User: The target is a peptidase S24/S26A/S26B/S26C domain-containing protein from the PVC group.

Target sequence: MALSSFHSPTIIAELLRQQTPVTFRARGPSMKPTIRDGSQLHCLPAPARLPRGSIVLYTFCGRLCAHRLLRHDRHTRRMYVVGDAALTGGRWLPAESVLGVVVAARDERRERPLATRAARWRGLLRHVLRPARRWVHRWRQRLHALTSAKRPS

Starting binder: MRFNKKAVGEAQLRVYLRKMRENMEAVKREHLEAAREKGYGEERYRAFVREMRRFYERANPKFLDDFGIDDPELIRELDRQFEIRFNEVFLG

Predicted structure:
């Protein structure tokens, strides 16, 4: 039990709760293409007010997640978050469970700001376009199935 | 939105070392409780310590990679503080 709690998400969460900026390497595909696997993320503790389109940090099932904030229901004090790679779905979080915000991502080529108004707007637009993205994805799957099923000779 | 890389790295190392020490003490306590209950001896403790050393020796470079720490001074400090704390907890 004790050994399994010694890992990077625990360290990151503690730093953010102590109001300390943190940098760490992103793992996983859920924010593609906005954040590629292996990018260095620059993060700040969660501000009192989180604008829509911010990329927020939270923990789920012992894993640290970075997802885009799409809605904030002030009545229930919950936040709706979705990974940029997701074609469907999302997750509602208690507002108090948000640890921090991703303000920049750095890869080999450049550092990209992620908390600016323009960056937040582009991210929100990506999610508005999810129905079109789903249609394209389904079309590609149909094409792949047709070419895989057709084996002449 | 420029981060001071050295100051951020120092803060991250400080928290890591504190958490590492707490974890060492917790896993030792868990082992000693099991040893008392089941009658484990010194040989089992030595095996446990060897296993723990391998675990932290794998964890330390992963921490450096996960947090992007490449400053030679910070790396040397991690290595030094690891040995001190490991020996104090498990061998002292």
């Amino acid at each position: 039990m004790a050994l399994s709690s010694f890992h990077s998400p625990t360290i990151i969460a503690e730093l953010l709760r102590q109001q300390t900026p943190v940098t760490f390497r992103a793992r996983g595909p859920s924010m593609k293409p906005t954040i590629r696997d292996g990018s260095q993320l620059h993060c700040l503790p969660a501000p009192a007010r989180l604008p829509r389109g911010s990329i927020v940090l939270y923990t789920f099932c012992g894993r640290l997640c970075a997802h885009r904030l799409l809605r904030h229901d002030r009545h229930t004090r919950r936040m709706y978050v979705v990974g940029d790679a997701a074609l469907t779905g999302g997750r509602w979080l208690p507002a108090e469970s948000v640890l921090g915000v991703v303000v920049a991502a750095r890869d080999e080529r450049r550092e990209r700001p992620l908390a600016t108004r323009a960056a937040r707007w582009r991210g929100l637009l990506r999610h508005v376009l999810r129905p079109a993205r789903r249609w394209v994805h389904r079309w590609r799957q149909r094409l792949h199935a047709l070419t895989s099923a057709k084996r002449p000779s | 939105m420029r981060f001071n890389k050295k100051a951020v790295g120092e803060a991250q190392l400080r928290v890591y070392l504190r958490k590492m020490r707490e974890n060492m003490e917790a896993v030792k306590r868990e082992h000693l409780e099991a040893a008392r209950e089941k009658g484990y001896g010194e040989e089992r403790y030595r095996a446990f310590v060897r296993e723990m050393r391998r675990f932290y020796e794998r964890a330390n470079p992963k921490f450096l990679d996960d947090f992007g720490i490449d400053d030679p001074e910070l790396i040397r400090e991690l290595d030094r503080q690891f040995e001190i704390r490991f020996n104090e907890v498990f061998l002292g």

Model: All structures and binding outcomes here are computed, with no measurements behind them.

User: On the binder's second helix, Ala59 grazes target Phe6, while Phe67 lies against target Ser8, Ile11, Ile12, Val22 and Phe24. Does Ala59Gly + Phe67Arg send binding up, down or flat?

Model: Sharply down, in the prediction. Of those partners, Arg67 keeps only Ile12. A charge probably suits this greasy patch poorly, though glycine may also weaken the helix.

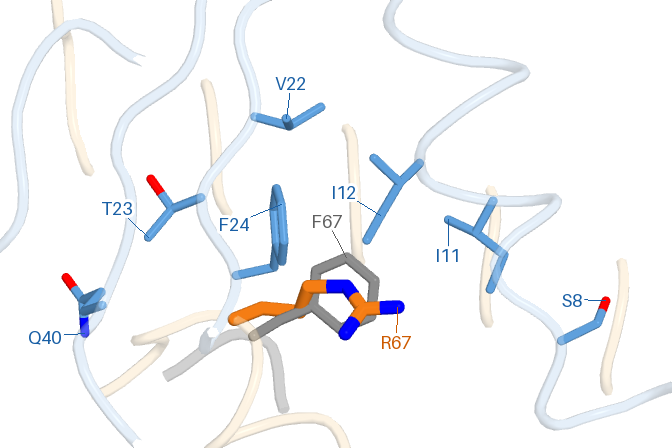
Phe67Arg near target Ile11, Ile12 and Phe24, with the old side chain gray, the new one orange and target residues blue. In every panel, a dashed line is a polar contact in that particular model; the text counts only contacts that most of the models share.

User: Binder Val8 touches target Val22, and Phe55 touches target Leu3 and Phe6. Is Val8Thr + Phe55Tyr tolerated?

Model: Yes, with predicted affinity about unchanged, so the starting design stays. Both keep their partners, probably because their shapes are similar.

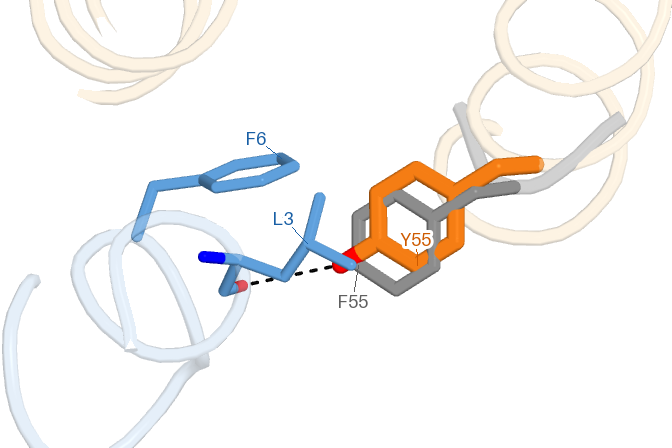
Phe55Tyr beside target Leu3 and Phe6.

User: Binder Gln12 touches target Leu15 and Val22 and hydrogen-bonds to Thr23's backbone. Asp65 forms salt bridges with target Arg25 and Arg27. Would Gln12Glu + Asp65Glu tighten or loosen the grip?

Model: Loosen it greatly, the prediction says. No reliable pose emerges, so the cause is uncertain. Glutamate lacks glutamine's hydrogen-bond donor and is longer than aspartate, and either difference could matter.

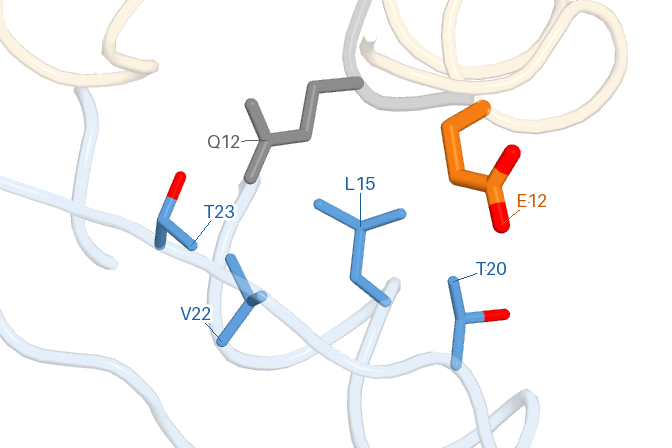
Gln12Glu, overlaid on the earlier pose, near target Leu15, Val22 and Thr23.

User: Binder Lys19, on the first helix with Gln12, touches target Phe6 and Ile11 and pairs with Glu14. How does Gln12Val + Lys19His rank against the best design so far?

Model: Below it in predicted binding. Val12 loses the backbone hydrogen bond, and His19 trades the salt bridge for a hydrogen bond. Either loss could be responsible.

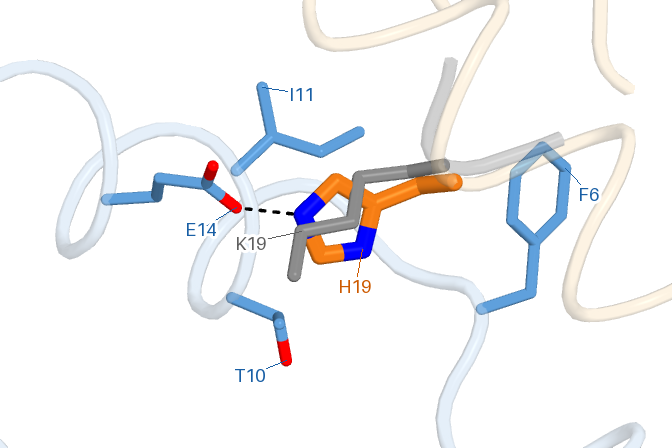
Lys19His near target Phe6, Ile11 and Glu14.

User: Binder loop residue Phe3 rests on target Pro21, His42, Cys43, Leu44 and Val103. Asp66 bonds with target Ser8, Arg27 and Arg25's backbone. Would you expect Phe3Leu + Asp66Gln to destabilise the complex?

Model: Yes, it is predicted to be less stable. Leu3 reaches only Pro21 and His42, and Gln66 loses the Ser8 hydrogen bond and Arg27 salt bridge. Lost bulk and lost charge may both contribute.

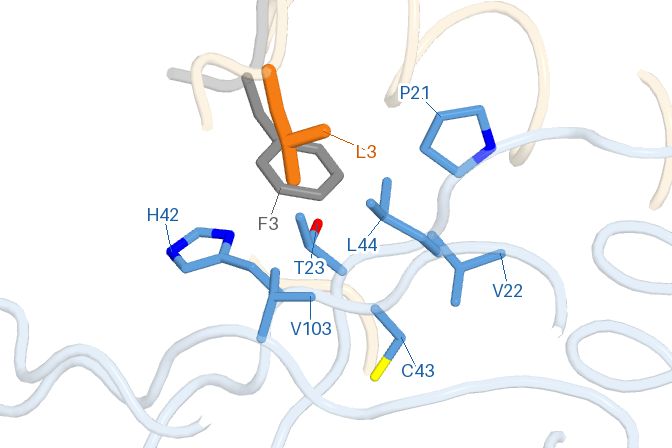
Phe3Leu near target Pro21, His42, Leu44 and Val103.

User: Binder Tyr56 leans on target Phe6. Up, down or flat for Phe3Met + Tyr56Met?

Model: Far down, as modelled. Met3 also reaches only target Pro21 and His42, while Met56 still touches Phe6. Flexible chains may fill these sites less well than flat rings.

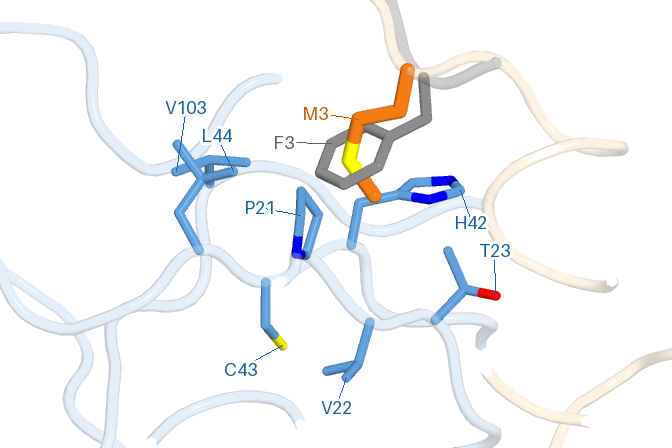
Phe3Met near target Pro21, His42, Leu44 and Val103.

User: Gln81, on the binder's third helix, has no steady target contact. Is Gln81Gly tolerated?

Model: Yes, and predicted affinity even improves, making this the best design so far. Gly81 makes no contact either. Small shifts elsewhere, such as binder Val8 meeting target Thr23, don't clearly explain the gain.

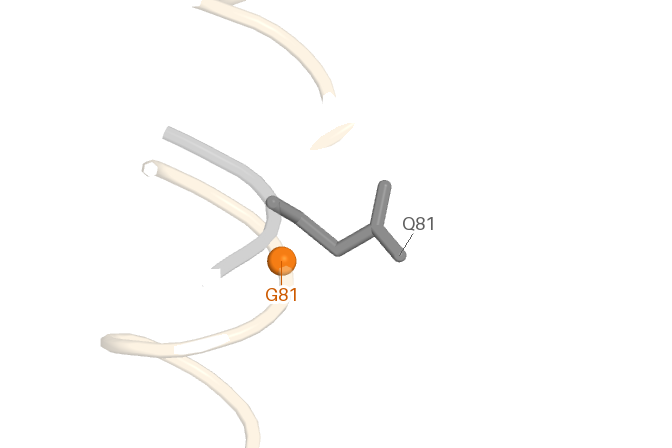
Gln81Gly, with no target residue close enough to show.

User: Binder Phe55 sits against target Leu3 and Phe6, while Pro61, in the same helix, has no lasting contact. Would Phe55Tyr + Pro61Ala tighten or loosen the grip?

Model: Tighten it, by prediction, and both changes carry forward. Tyr55 keeps the same partners, and Ala61 gains none. Replacing proline may steady the helix, but neither change appears alone.

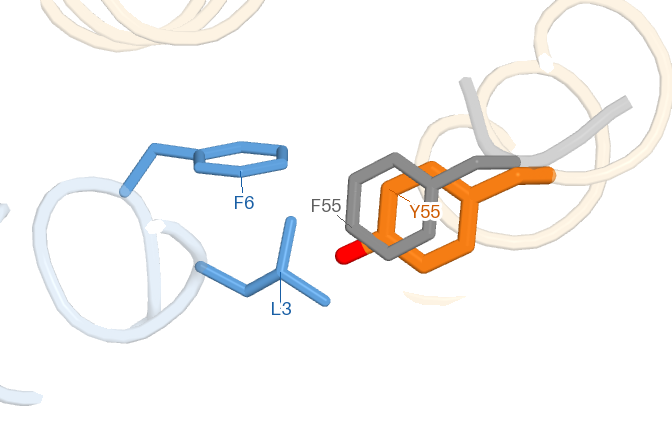
Phe55Tyr against target Leu3 and Phe6.

User: Phe90, at the binder's far end, makes no steady contact. Where does Phe90Leu rank?

Model: Level with the best design so far in predicted binding, and it is not kept. Leu90 also stays off the interface.

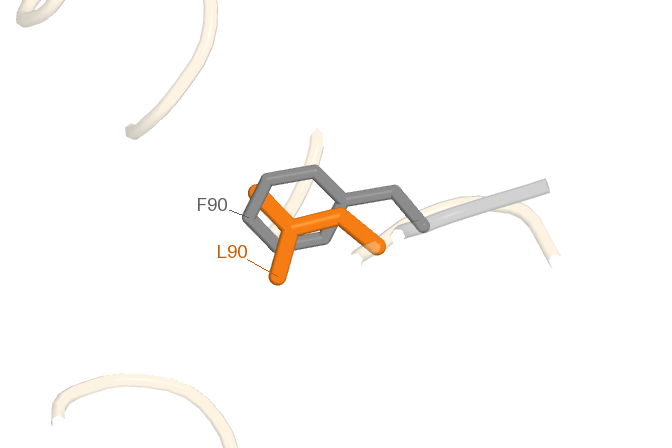
Phe90Leu, with no target residue nearby.

User: Binder Ala11 brushes target Leu15 and Thr20, and Tyr16 touches target Phe6 and Ile11. Asp66 holds target Ser8 and Arg27, and Phe67 covers the greasy patch. Would Ala11Glu + Tyr16Asp + Asp66Pro + Phe67Tyr destabilise the complex?

Model: Yes, severely, in the prediction, and no dependable pose remains. Possible causes include acids beside nonpolar surface and proline's inability to donate a backbone hydrogen bond to target Arg25.

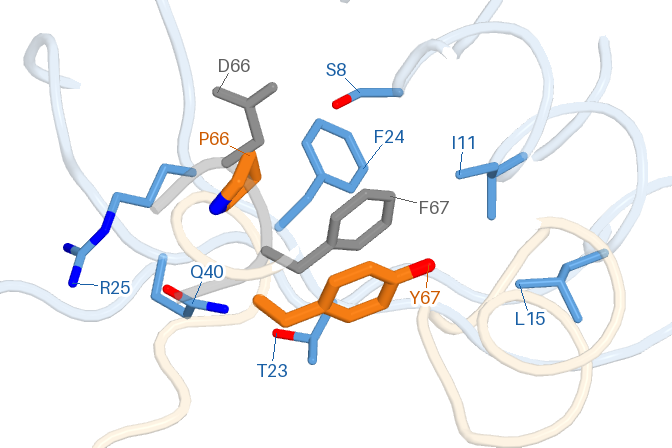
Phe67Tyr and Asp66Pro, overlaid on the earlier pose, near target Ser8, Phe24 and Arg25.

User: Binder Gln12 bonds to target Thr23, Tyr16 touches target Phe6, Lys19 pairs with target Glu14, and loop residue Gly68 skims target Arg25 and Gln40. Up, down or flat for Gln12Thr + Tyr16Leu + Lys19His + Gly68Lys?

Model: Down, as computed. Leu16 keeps its contacts, but the Thr23 bond and Lys19's salt bridge disappear. Lys68 also puts positive charge beside Arg25, which probably repels it.

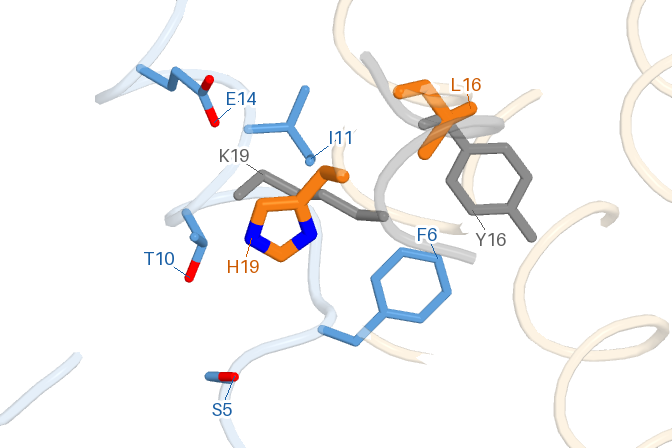
Lys19His and Tyr16Leu near target Phe6, Ile11 and Glu14.

User: Binder Arg2 only grazes target Leu44, and Phe90 lies off the interface. Is Arg2Pro + Phe90Leu tolerated?

Model: Yes, with predicted affinity about the same, and it is not adopted. Neither new residue makes steady contact, so little seems to be gained or lost.

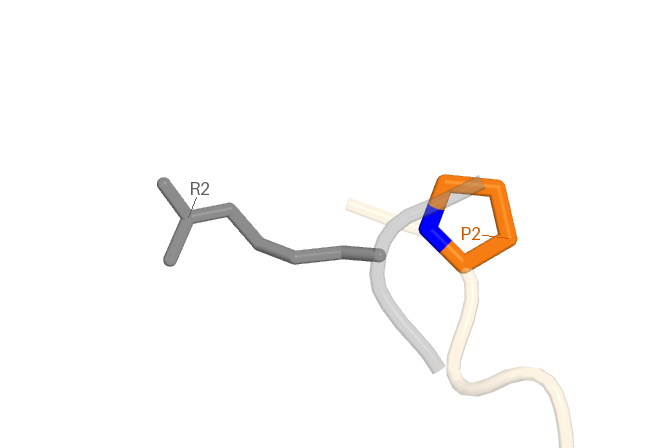
Arg2Pro, with the old binder overlaid on the new pose and no target residue nearby.

User: Binder Met1 has no steady partner. Would Met1Gly tighten or loosen the grip?

Model: Neither, by prediction, so the best design so far stands. Gly1 has no partner either, suggesting this side chain is dispensable.

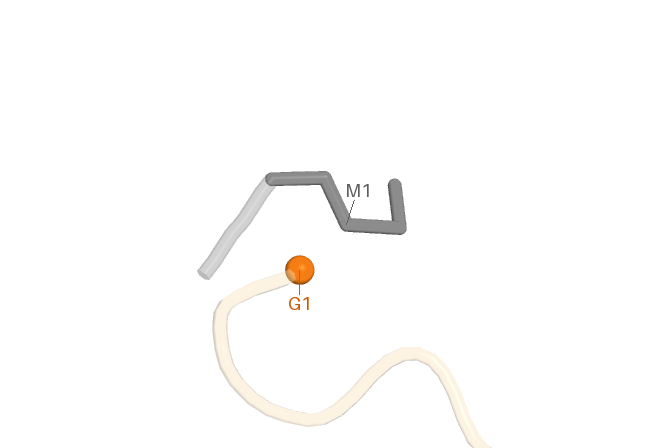
Met1Gly, with the old binder overlaid on the new pose and no target residue nearby.

User: On the binder's first helix, Lys5 sits near target Arg106, Val15 touches target Ile11 and Leu15, Lys19 pairs with target Glu14, and Met20 touches target Phe6. How does Lys5Asp + Val15Phe + Lys19Pro + Met20Ile rank?

Model: Far below the best design so far in predicted binding. Asp5 gains a salt bridge with Arg106, and Phe15 and Ile20 keep their partners. However, binder positions 18 and 19 both lose their bridges to Glu14, perhaps because proline distorts the helix.

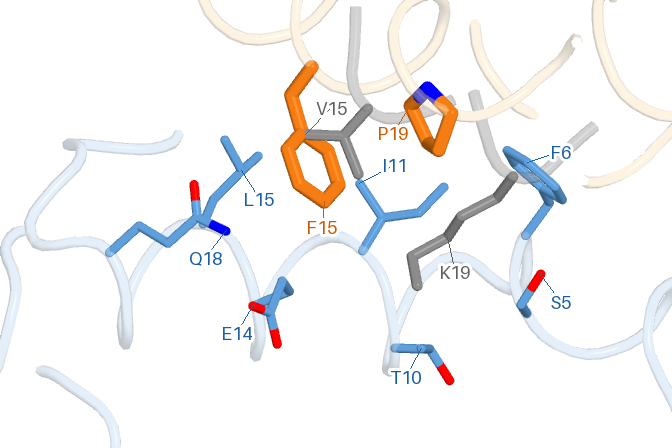
Val15Phe and Lys19Pro near target Phe6, Ile11, Glu14 and Leu15.

User: Binder Ala11 brushes target Thr20, and Gln12, Lys19 and Met20 meet target Thr23, Glu14 and Phe6 respectively. Would Ala11Leu + Gln12Glu + Lys19Phe + Met20Gln destabilise the complex?

Model: Yes, a large loss is predicted. Leu11 rests on Thr20 and Glu12 still bonds to Thr23, but Phe19 cannot pair with Glu14, and Gln20 puts a polar group against Phe6. Those mismatches may outweigh the added packing.

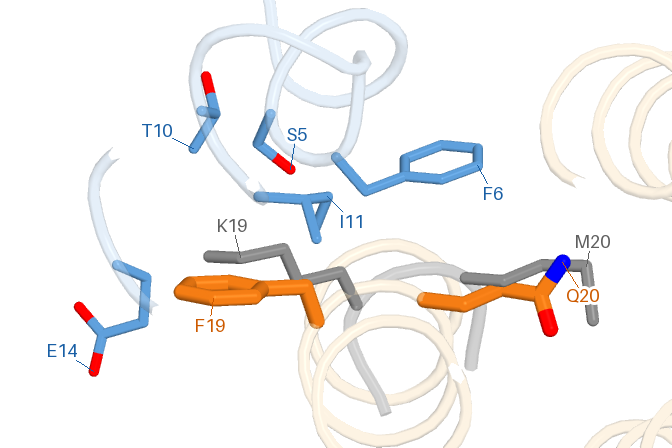
Lys19Phe and Met20Gln near target Phe6, Ile11 and Glu14.

User: Binder Ala11 lies lightly against target Leu15 and Thr20, and Arg18 forms a salt bridge with target Glu14. Up, down or flat for Ala11Tyr + Arg18Tyr?

Model: Steeply down, as modelled. Tyr11 presses on both neighbours and hydrogen-bonds to target Gln18, but Tyr18 has no steady contact and binder Val8 leaves target Val22. The lost bridge or crowding at position 11 could explain it.

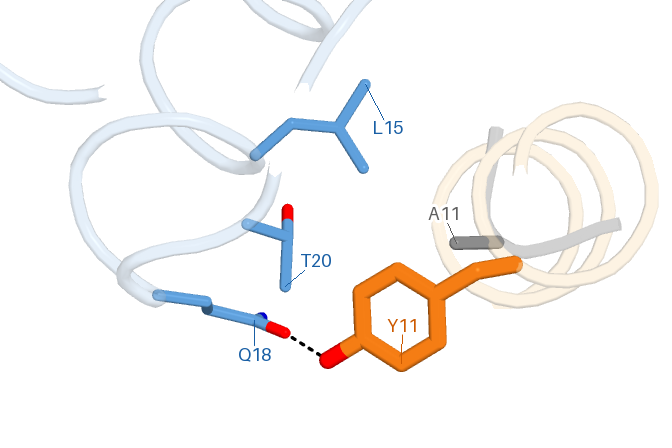
Ala11Tyr near target Leu15, Gln18 and Thr20.

User: Binder Arg2 grazes target Leu44, while Asn4, Ala7 and Gly81 have no steady partners. Is Arg2Leu + Asn4Asp + Ala7Glu + Gly81Gln tolerated?

Model: No, predicted affinity falls. None of the new residues holds the target, so contacts explain little, though the variant does undo the favorable Gln81Gly.

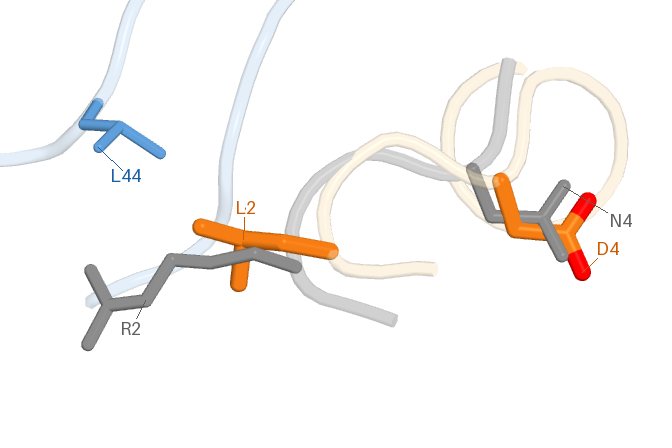
Arg2Leu and Asn4Asp near target Leu44.

User: Binder Met1 and Phe90 lack partners, Arg2 grazes target Leu44, and Lys19 touches target Phe6 and Thr10 while pairing with Glu14. Would Met1Gly + Arg2Pro + Lys19Arg + Phe90Leu tighten or loosen the grip?

Model: Tighten it, by prediction, and all are kept. Arg19 retains the salt bridge and adds a hydrogen bond to target Ser5's backbone, while Pro2 settles against Leu44. The other changes were neutral earlier, which hints at arginine's longer reach, but no variant isolates it.

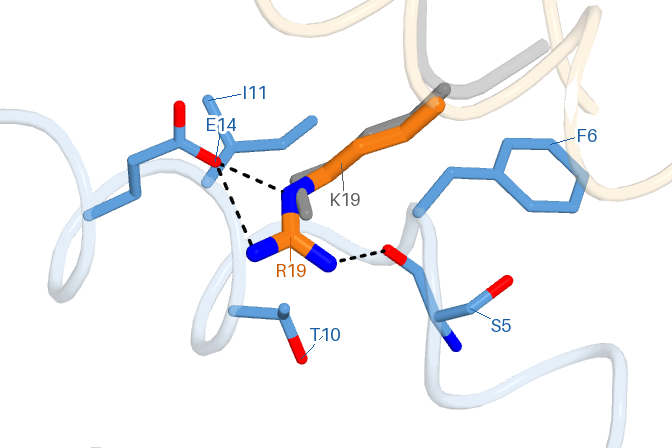
Lys19Arg near target Ser5, Phe6, Thr10 and Glu14.

User: Which design is best overall?

Model: This last one, predicted to bind far better than the start. It carries Met1Gly + Arg2Pro + Lys19Arg + Phe55Tyr + Pro61Ala + Gln81Gly + Phe90Leu.

Final sequence: GPFNKKAVGEAQLRVYLRRMRENMEAVKREHLEAAREKGYGEERYRAFVREMRRYYERANAKFLDDFGIDDPELIRELDRGFEIRFNEVLLG

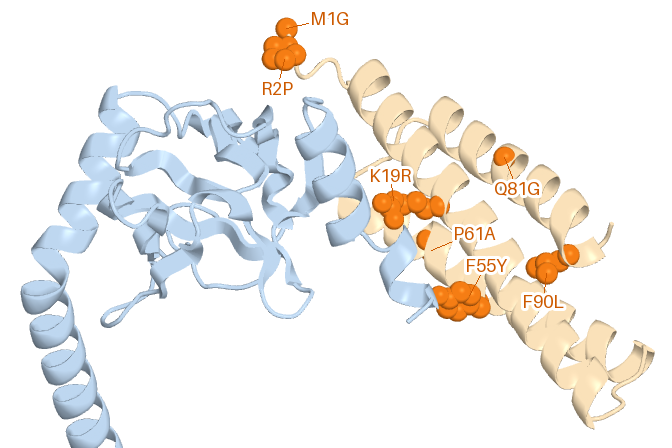
The final complex, with the target pale blue, the binder pale orange and changed side chains as orange spheres.

User: What does this target want from a binder?

Model: The predictions favor nonpolar cover for its greasy surfaces: binder Phe3 over target Pro21 and His42, Phe67 against target Ile11, Ile12 and Phe24, and Tyr16, Met20, Tyr55 and Tyr56 around target Phe6.

They also favor matched polar partners: positive side chains at binder positions 18 and 19 for target Glu14, aspartates at 65 and 66 for target Arg25 and Arg27, and Gln12 for the backbone of target Thr23. Away from the interface, Gly81 helps for unclear reasons.

Most changes came in groups, so individual blame is tentative. Still, the predictions argue against replacing Phe3 or Phe67, enlarging Ala11, removing the charges facing target Glu14, placing positive charge beside target Arg25, and putting proline into the contacting helices.